Student: The target is C-X-C motif chemokine 2, with this sequence: MARATLSAAPSNPRLLRVALLLLLLVAASRRAAGAPLATELRCQCLQTLQGIHLKNIQSVKVKSPGPHCAQTEVIATLKNGQKACLNPASPMVKKIIEKMLKNGKSN

The starting nanobody, numbered sequentially along its chain, is: DVQLVESGGGLVQPGGSLRLSCAASESISRFFLMAWYRQGPGEQRELVAVIYDDGSTRYADSVKGRFTISRDNAKNMVYLLMSNLRPEDTAVYYCNRGSYSPWGQGTQVTVSS

In silico complex, binder last:
């Protein structure tokens, strides 16, 4: 546990505040990079959309939970080649998956 | 690879009922969905029913009200209860987890008087 001292010493208090800000920025950067949980370090999807226009979707991939990611991941490949992560619990996403299953574009 | 083995098909008269079973070689509790498909003579394989991990279900319009998909995670089984069968339901029925994983051999359902 770091001992945060806000002592009155002039150079120490400013250096301590700058050091605390730098530590907070480093911690935020690590969270933004997805470093904190071992099971989530290997997940492909850090954020998900509730849906996307079906006309833009080429295919979807449903990844089951496994040793490296405890969550179901739904990854759409868009017709422009980009990937998008979709929320598996969303009713709109389920309808997208069903459409792709009918067309053989889910894996 | 998960192995899926379908069973329970047979010859049945129109209006009859059958229950198909799908046995999985590994736990189905971690699968986001399980699905039944069917392929009639000379036709492409079509989606019949889906059951999600939250228990919600969806059906093709042609089977709504007649077919029921269910699962038993403890027994590692997925079922398709088919009621009020019609000649058009004649097909080989397959279960799958909605991926490009290998298809099983399927189970034949023949509805004929």
């Amino acid at each position: 546990m770091a001992r945060a001292t806000l002592s009155a010493a002039p150079s120490n208090p400013r250096l301590l505040r700058v050091a605390l800000l730098l530590l907070l920025l480093v911690a935020a950067s690590r969270r933004a990079a997805g470093a904190p949980l071992a099971t989530e370090l290997r997940c492909q999807c850090l954020q998900t959309l509730q849906g996307i226009h079906l006309k833009n979707i080429q295919s979807v991939k449903v990844k089951s939970p496994g040793p490296h990611c405890a969550q179901t991941e739904v990854i759409a490949t868009l017709k422009n080649g980009q990937k998008a992560c979709l929320n598996p619990a969303s009713p709109m996403v389920k309808k997208i998956i069903e459409k792709m299953l009918k067309n053989g574009k889910s894996n | 690879d998960v192995q899926l083995v379908e069973s329970g098909g047979g010859l049945v008269q129109p209006g009859g009922s059958l229950r198909l079973s799908c046995a999985a070689s590994e736990s189905i509790s971690r699968f986001f969905l399980m699905a039944w498909y069917r392929q009639g003579p000379g036709e492409q394989r079509e989606l019949v029913a889906v059951i999600y991990d939250d228990g919600s279900t969806r059906y093709a319009d042609s089977v709504k009200g007649r077919f029921t998909i269910s699962r038993d995670n403890a027994k590692n089984m997925v079922y398709l209860l088919m009621s009020n069968l019609r000649p058009e339901d004649t097909a080989v029925y397959y279960c799958n987890r909605g991926s490009y994983s290998p298809w099983g051999q399927g189970t034949q359902v023949t509805v004929s008087s």

Tutor: Every structure and binding outcome here comes from a computer prediction, not a measurement.

Student: The first variant changes binder arginine 58 to histidine and glycine 98 to histidine. Arg58, in CDR2, packs and forms a salt bridge with target Glu98, while the backbone of Gly98, in CDR3, hydrogen-bonds to target Ser106. Do these mutations leave binding intact?

Tutor: Yes, and they are predicted to improve it, so this becomes the working design. His58 still packs against target Glu98, now with a hydrogen bond, and His98 rests on target Val62. A ring may fill space that glycine leaves empty, but neither mutation can be credited alone.

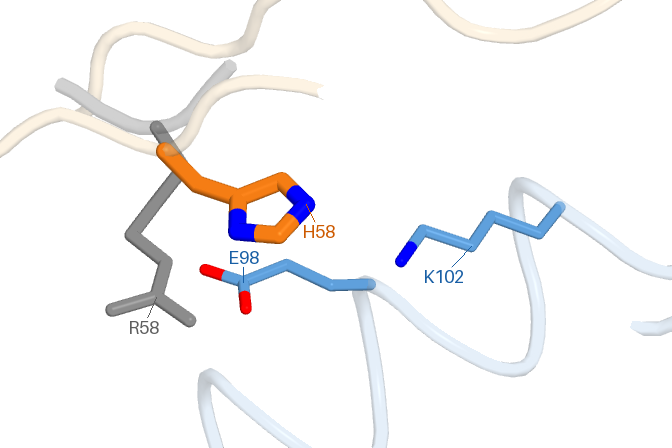
Arginine 58 to histidine near target Glu98 and Lys102, with the old side chain gray, the new one orange and target residues blue. Each close-up shows one of several predicted models, with close polar atoms joined by dashes; only those that persist from model to model count as bonds in the text.

Student: After histidine 58 to phenylalanine, at that same contact with target Glu98, does the binder bind more or less avidly?

Tutor: Apparently neither; predicted binding looks unchanged, and His58 stays. Phenylalanine gives up the hydrogen bond but packs against target Glu98 and Lys102, which may compensate.

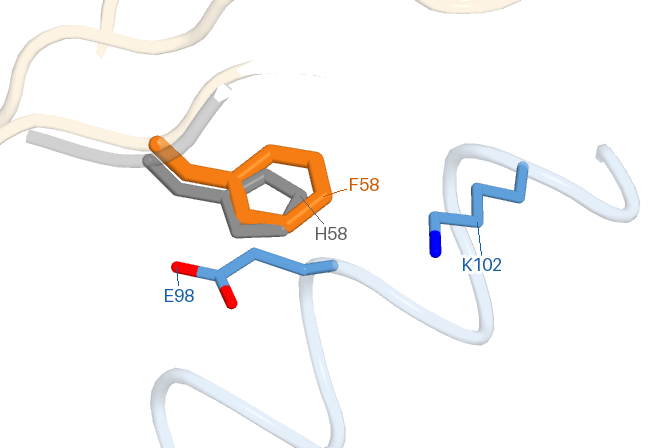
Histidine 58 to phenylalanine, with target Glu98 and Lys102.

Student: Binder Tyr52, in CDR2, packs against target Lys94 and Glu98, hydrogen-bonding to the backbone of the first and also to the second. Is tyrosine 52 to aspartate an upgrade or a downgrade?

Tutor: A large predicted downgrade, with no reliable placement on the target. Aspartate probably cannot span both helix residues, and it brings negative charge near Glu98.

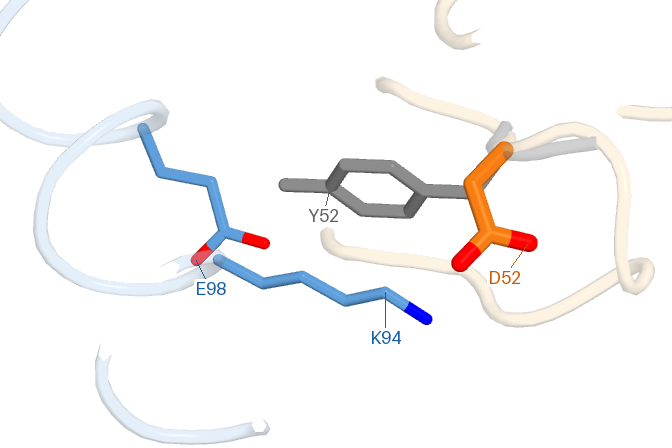
Tyrosine 52 to aspartate, overlaid on the earlier pose, with target Lys94 and Glu98.

Student: Binder Phe32, in CDR1, lies against target Val62, Thr72, Pro88 and Ile97. Imagine a variant differing only by phenylalanine 32 to arginine. How would its affinity compare?

Tutor: Its predicted affinity is far lower, and its binding position is uncertain. This patch is largely nonpolar, so it likely offers little to offset the cost of burying a charge.

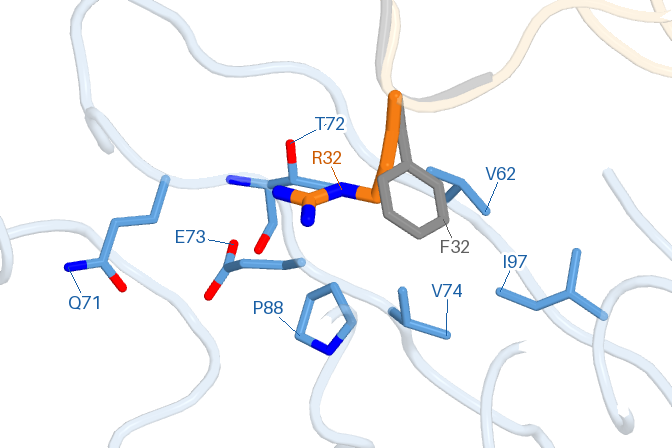
Phenylalanine 32 to arginine, overlaid on the earlier pose, with target Val62, Thr72, Pro88 and Ile97.

Student: Returning to the binder's contact with target Lys94 and Glu98, predict the consequence of tyrosine 52 to asparagine.

Tutor: Much weaker engagement is expected, with no dependable docking. Asparagine is uncharged, so charge alone is unlikely to explain the aspartate result. Both lack tyrosine's reach and broad ring.

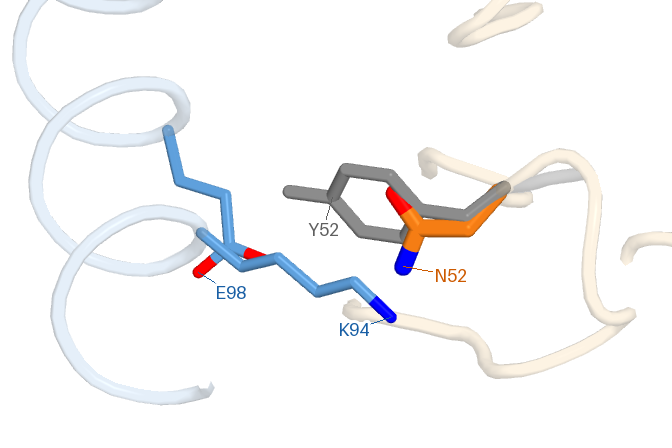
Tyrosine 52 to asparagine, overlaid on the earlier pose, with target Lys94 and Glu98.

Student: Binder Leu33, in CDR1, packs against target Leu101. Is leucine 33 to tyrosine enhancing, neutral or detrimental?

Tutor: Neutral for predicted affinity, so leucine stays. Tyrosine contacts target Ile97 and Leu101 and hydrogen-bonds to Ser106. Binder His98 and Ser99 also gain hydrogen bonds to the backbone of target Val62, and Ser99 to that of Asn107. More contacts do not necessarily make a better design.

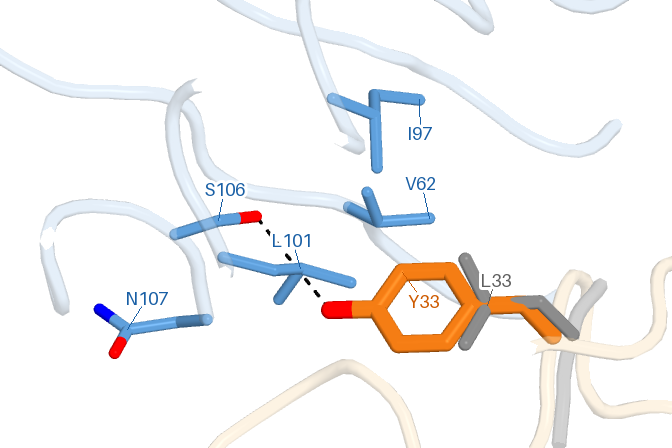
Leucine 33 to tyrosine, with target Ile97, Leu101 and Ser106.

Student: At that same contact with target Leu101, does leucine 33 to isoleucine leave binding intact?

Tutor: No, it severely impairs predicted binding. Isoleucine only grazes target Ile97 and Leu101. Binder His98 now meets Leu101, but binder Tyr100 loses its packing against target Asn107. Isoleucine branches closer to the backbone than leucine, which may be the wrong shape here.

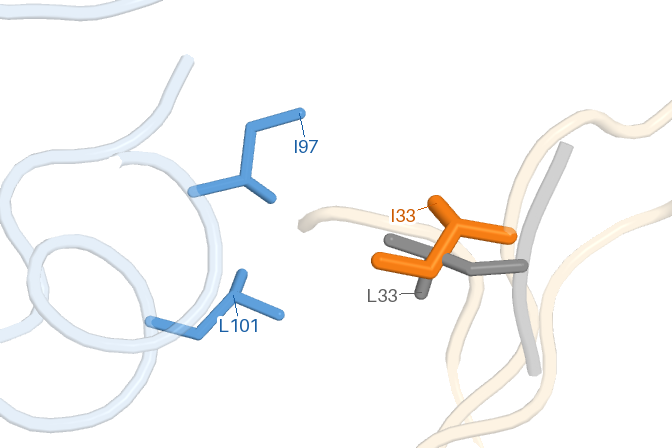
Leucine 33 to isoleucine, with target Ile97 and Leu101.

Student: After phenylalanine 32 to tryptophan, on the patch of target Val62, Thr72, Pro88 and Ile97, does the binder bind more or less avidly?

Tutor: More avidly, the prediction suggests, and this becomes the working design. Tryptophan keeps those contacts, reaches target Val74 and Val93, and hydrogen-bonds to the backbone of Pro88. Its larger ring system probably fills the patch better while supplying a donor that phenylalanine lacks. Binder Leu33 and Tyr52 also gain packing against target Ile97, and binder Arg30 bonds to the backbone of target Pro65, though binder Tyr100 loses its packing with target Asn107.

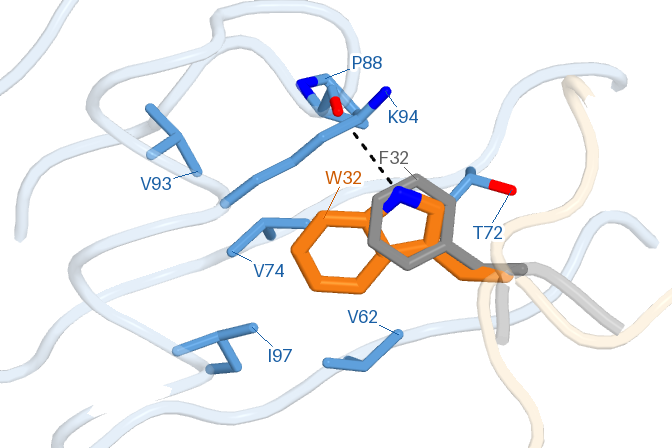
Phenylalanine 32 to tryptophan, with target Val62, Thr72, Val74, Pro88, Val93 and Ile97.

Student: Binder Ser101, in CDR3, has no stable contact with the target. Is serine 101 to glycine an upgrade or a downgrade?

Tutor: A predicted upgrade, which joins the working design. Glycine makes no stable contact either, but neighboring Tyr100 now packs against target Gly104. Extra backbone freedom may let the loop settle, though the contacts alone do not establish that.

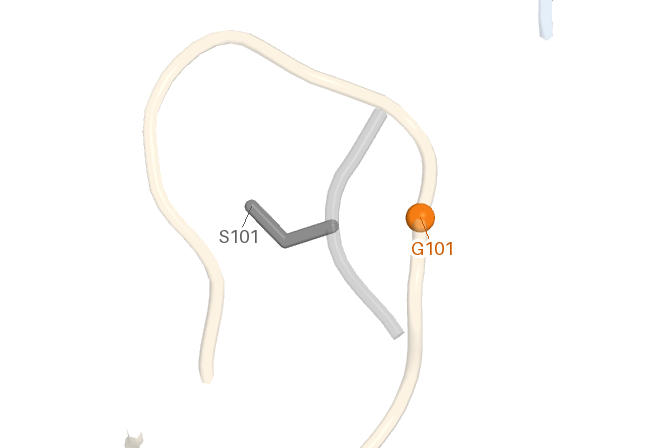
Serine 101 to glycine, with no target residue close enough to be drawn.

Student: Besides touching target Gly104, binder Tyr100 shares a backbone-to-backbone hydrogen bond with target Ser106. How would affinity compare after tyrosine 100 to serine?

Tutor: Predicted affinity is comparable, so Tyr100 stays. Serine only brushes target Ser106 and Asn107, while binder Ser99 gains a hydrogen bond to the backbone of target Lys105. The ring seems dispensable, perhaps because this end of the target chain can rearrange.

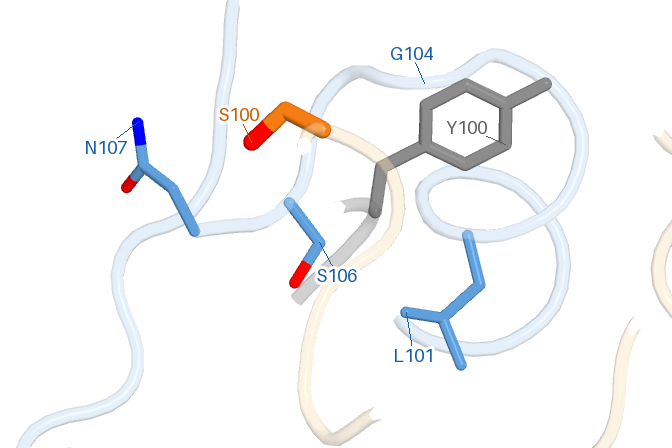
Tyrosine 100 to serine, with target Gly104, Ser106 and Asn107.

Student: Binder Leu33 now lies against both target Ile97 and Leu101. Predict the consequence of leucine 33 to methionine.

Tutor: Probably much weaker engagement, as the prediction finds no convincing bound arrangement. Methionine is nonpolar too, so that property seems insufficient. Its flexible chain may fit this helix less well than leucine or a tyrosine ring.

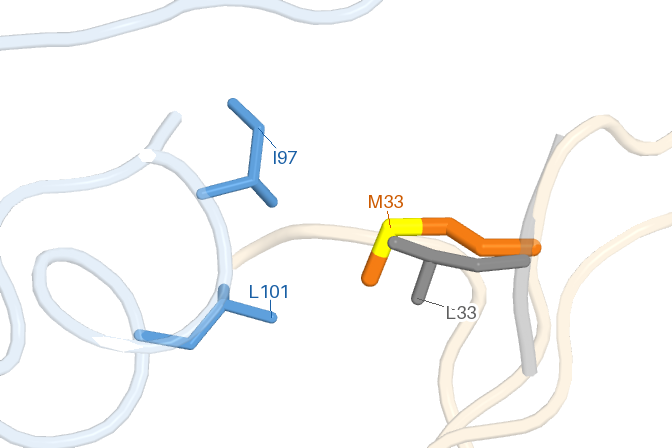
Leucine 33 to methionine, with target Ile97 and Leu101.

Student: Back at the binder's contact with target Gly104 and Ser106, how would you classify tyrosine 100 to asparagine?

Tutor: Neutral in the prediction, leaving the working design as it is. Asparagine lightly touches target Gly104, Ser106 and Asn107, and binder Ser99 again bonds to the backbone of target Lys105. That new bond may offset what the tyrosine provides.

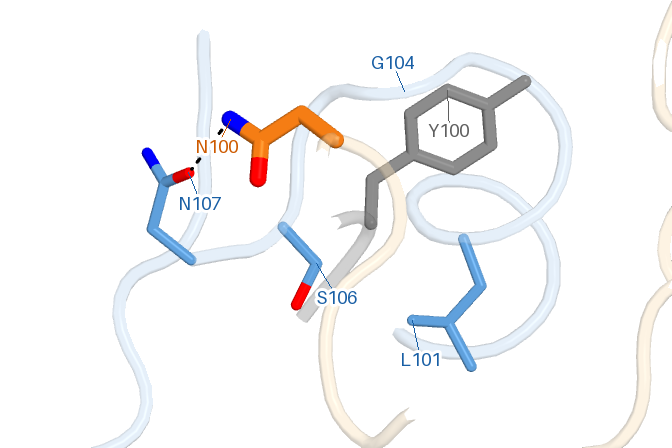
Tyrosine 100 to asparagine, with target Gly104, Ser106 and Asn107.

Student: Binder Asp54, in CDR2, forms a salt bridge with target Lys94. Does aspartate 54 to tryptophan leave binding intact?

Tutor: No, predicted binding is badly impaired, and the complex is poorly defined. Tryptophan removes the lysine's charge partner and adds considerable bulk. Either could be responsible.

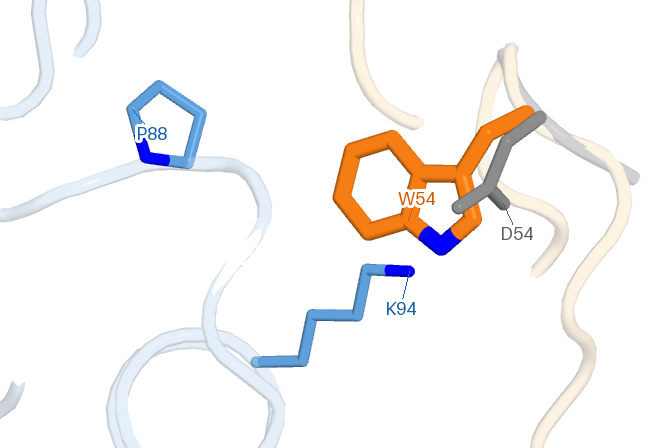
Aspartate 54 to tryptophan, overlaid on the earlier pose, with target Pro88 and Lys94.

Student: Binder Val50, in CDR2, makes only glancing contact with target Leu101. After valine 50 to threonine, does the binder bind more or less avidly?

Tutor: Far less avidly, according to the prediction. Threonine grazes Leu101 just as valine does, but binder His58 loses its hydrogen bond to target Glu98, and binder Tyr100 its packing against target Gly104. Since the two side chains are similar in shape, the hydroxyl may be disturbing a nonpolar spot that supports other contacts.

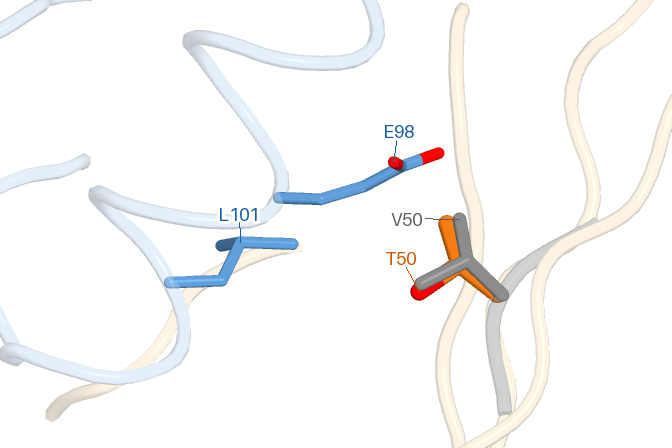
Valine 50 to threonine, with target Glu98 and Leu101.

Student: Binder Leu33 sits against target Ile97 and Leu101, and binder His58 packs and hydrogen-bonds with target Glu98. Is leucine 33 to tryptophan plus histidine 58 to lysine an upgrade or a downgrade?

Tutor: A steep predicted downgrade, without a trustworthy binding position. Tryptophan might crowd the helix, or lysine might lack the flat packing surface of the other residues seen at 58. This variant cannot separate the two.

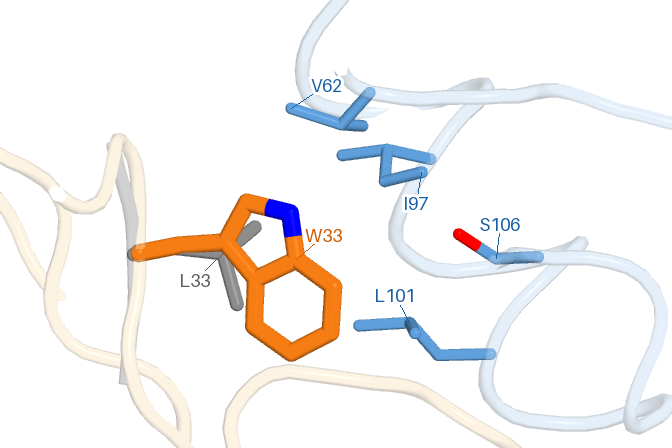
Leucine 33 to tryptophan, overlaid on the earlier pose, with target Val62, Ile97, Leu101 and Ser106.

Student: Imagine leucine 33 to valine together with tyrosine 52 to threonine. Leu33 covers target Ile97 and Leu101, and Tyr52 covers target Lys94, Ile97 and Glu98, with its hydrogen bonds. How would affinity compare?

Tutor: It is predicted to be far lower, with no clear docking. Both replacements are shorter and branch near the backbone, so they may leave the helix poorly covered. Neither can be blamed individually.

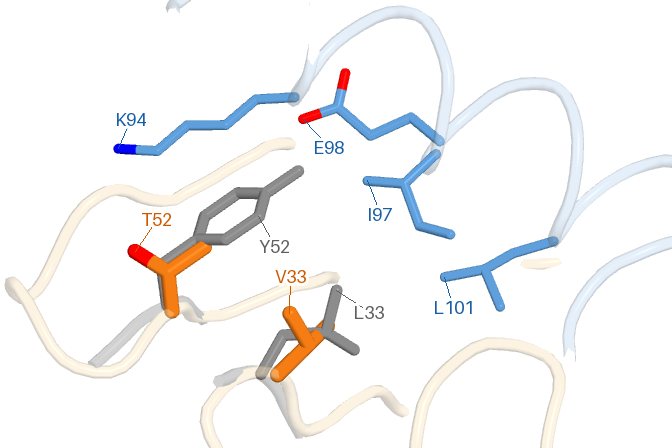
Leucine 33 to valine and tyrosine 52 to threonine, overlaid on the earlier pose, with target Lys94, Ile97, Glu98 and Leu101.

Student: Predict the consequence of tyrosine 52 to leucine with tyrosine 100 to serine. The first tyrosine contacts target Lys94, Ile97 and Glu98, and the second target Gly104 and Ser106.

Tutor: Much weaker engagement is expected, and the binder's placement is unresolved. Serine at 100 is tolerated alone, so leucine at 52 is the likelier cause. It is nonpolar but offers neither tyrosine's ring nor its hydroxyl.

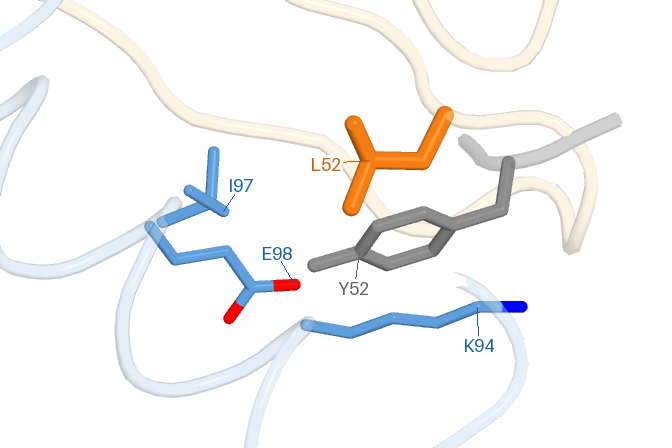
Tyrosine 52 to leucine, with target Lys94, Ile97 and Glu98.

Student: At the binder's light contact with target Leu101, is valine 50 to asparagine enhancing, neutral or detrimental?

Tutor: Strongly detrimental in the prediction, which gives no credible complex. As with threonine, a polar group seems poorly tolerated here, even though the direct contact is slight.

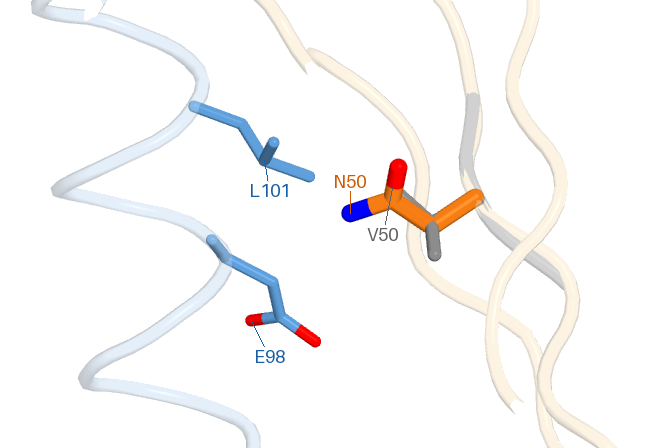
Valine 50 to asparagine, overlaid on the earlier pose, with target Glu98 and Leu101.

Student: Which design comes out best overall?

Tutor: The working design carrying phenylalanine 32 to tryptophan, arginine 58 to histidine, glycine 98 to histidine and serine 101 to glycine. It is predicted to bind far better than the starting nanobody, with a confidently modelled interface. Its sequence is: DVQLVESGGGLVQPGGSLRLSCAASESISRFWLMAWYRQGPGEQRELVAVIYDDGSTHYADSVKGRFTISRDNAKNMVYLLMSNLRPEDTAVYYCNRHSYGPWGQGTQVTVSS

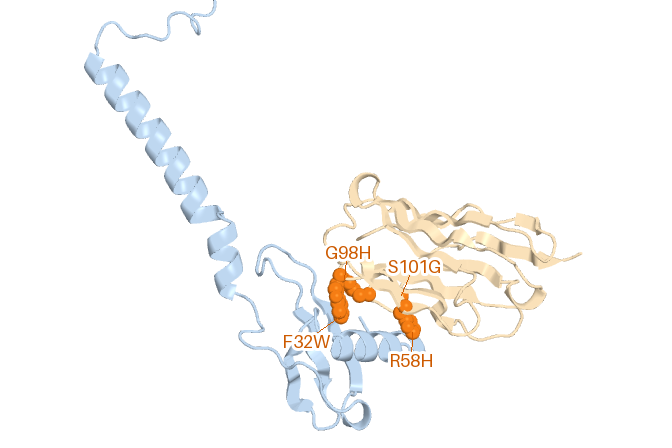
The whole final complex, with the target pale blue, the binder pale orange and side chains that differ from the start as orange spheres.

Student: What does this target want from a binder?

Tutor: The predictions favor a large aromatic residue at binder position 32, best of all tryptophan, covering target Val62, Thr72, Val74, Pro88 and Ile97 and bonding to the Pro88 backbone. Along the target helix, they favor tyrosine at binder 52 for Lys94 and Glu98, aspartate at 54 to pair with Lys94, leucine at 33 against Ile97 and Leu101, and nonpolar valine at 50. Tyrosine also serves at 33, at least beside Phe32.

Histidine or phenylalanine suits binder 58. In CDR3, histidine at 98 reaches target Val62, though its separate benefit is unknown, and glycine is favored over serine at 101. Position 100 accepts small polar residues as readily as tyrosine.

The predictions argue against arginine at 32, isoleucine or methionine at 33, polar residues at 50, smaller side chains at 52, and trading the salt bridge at 54 for a bulky ring.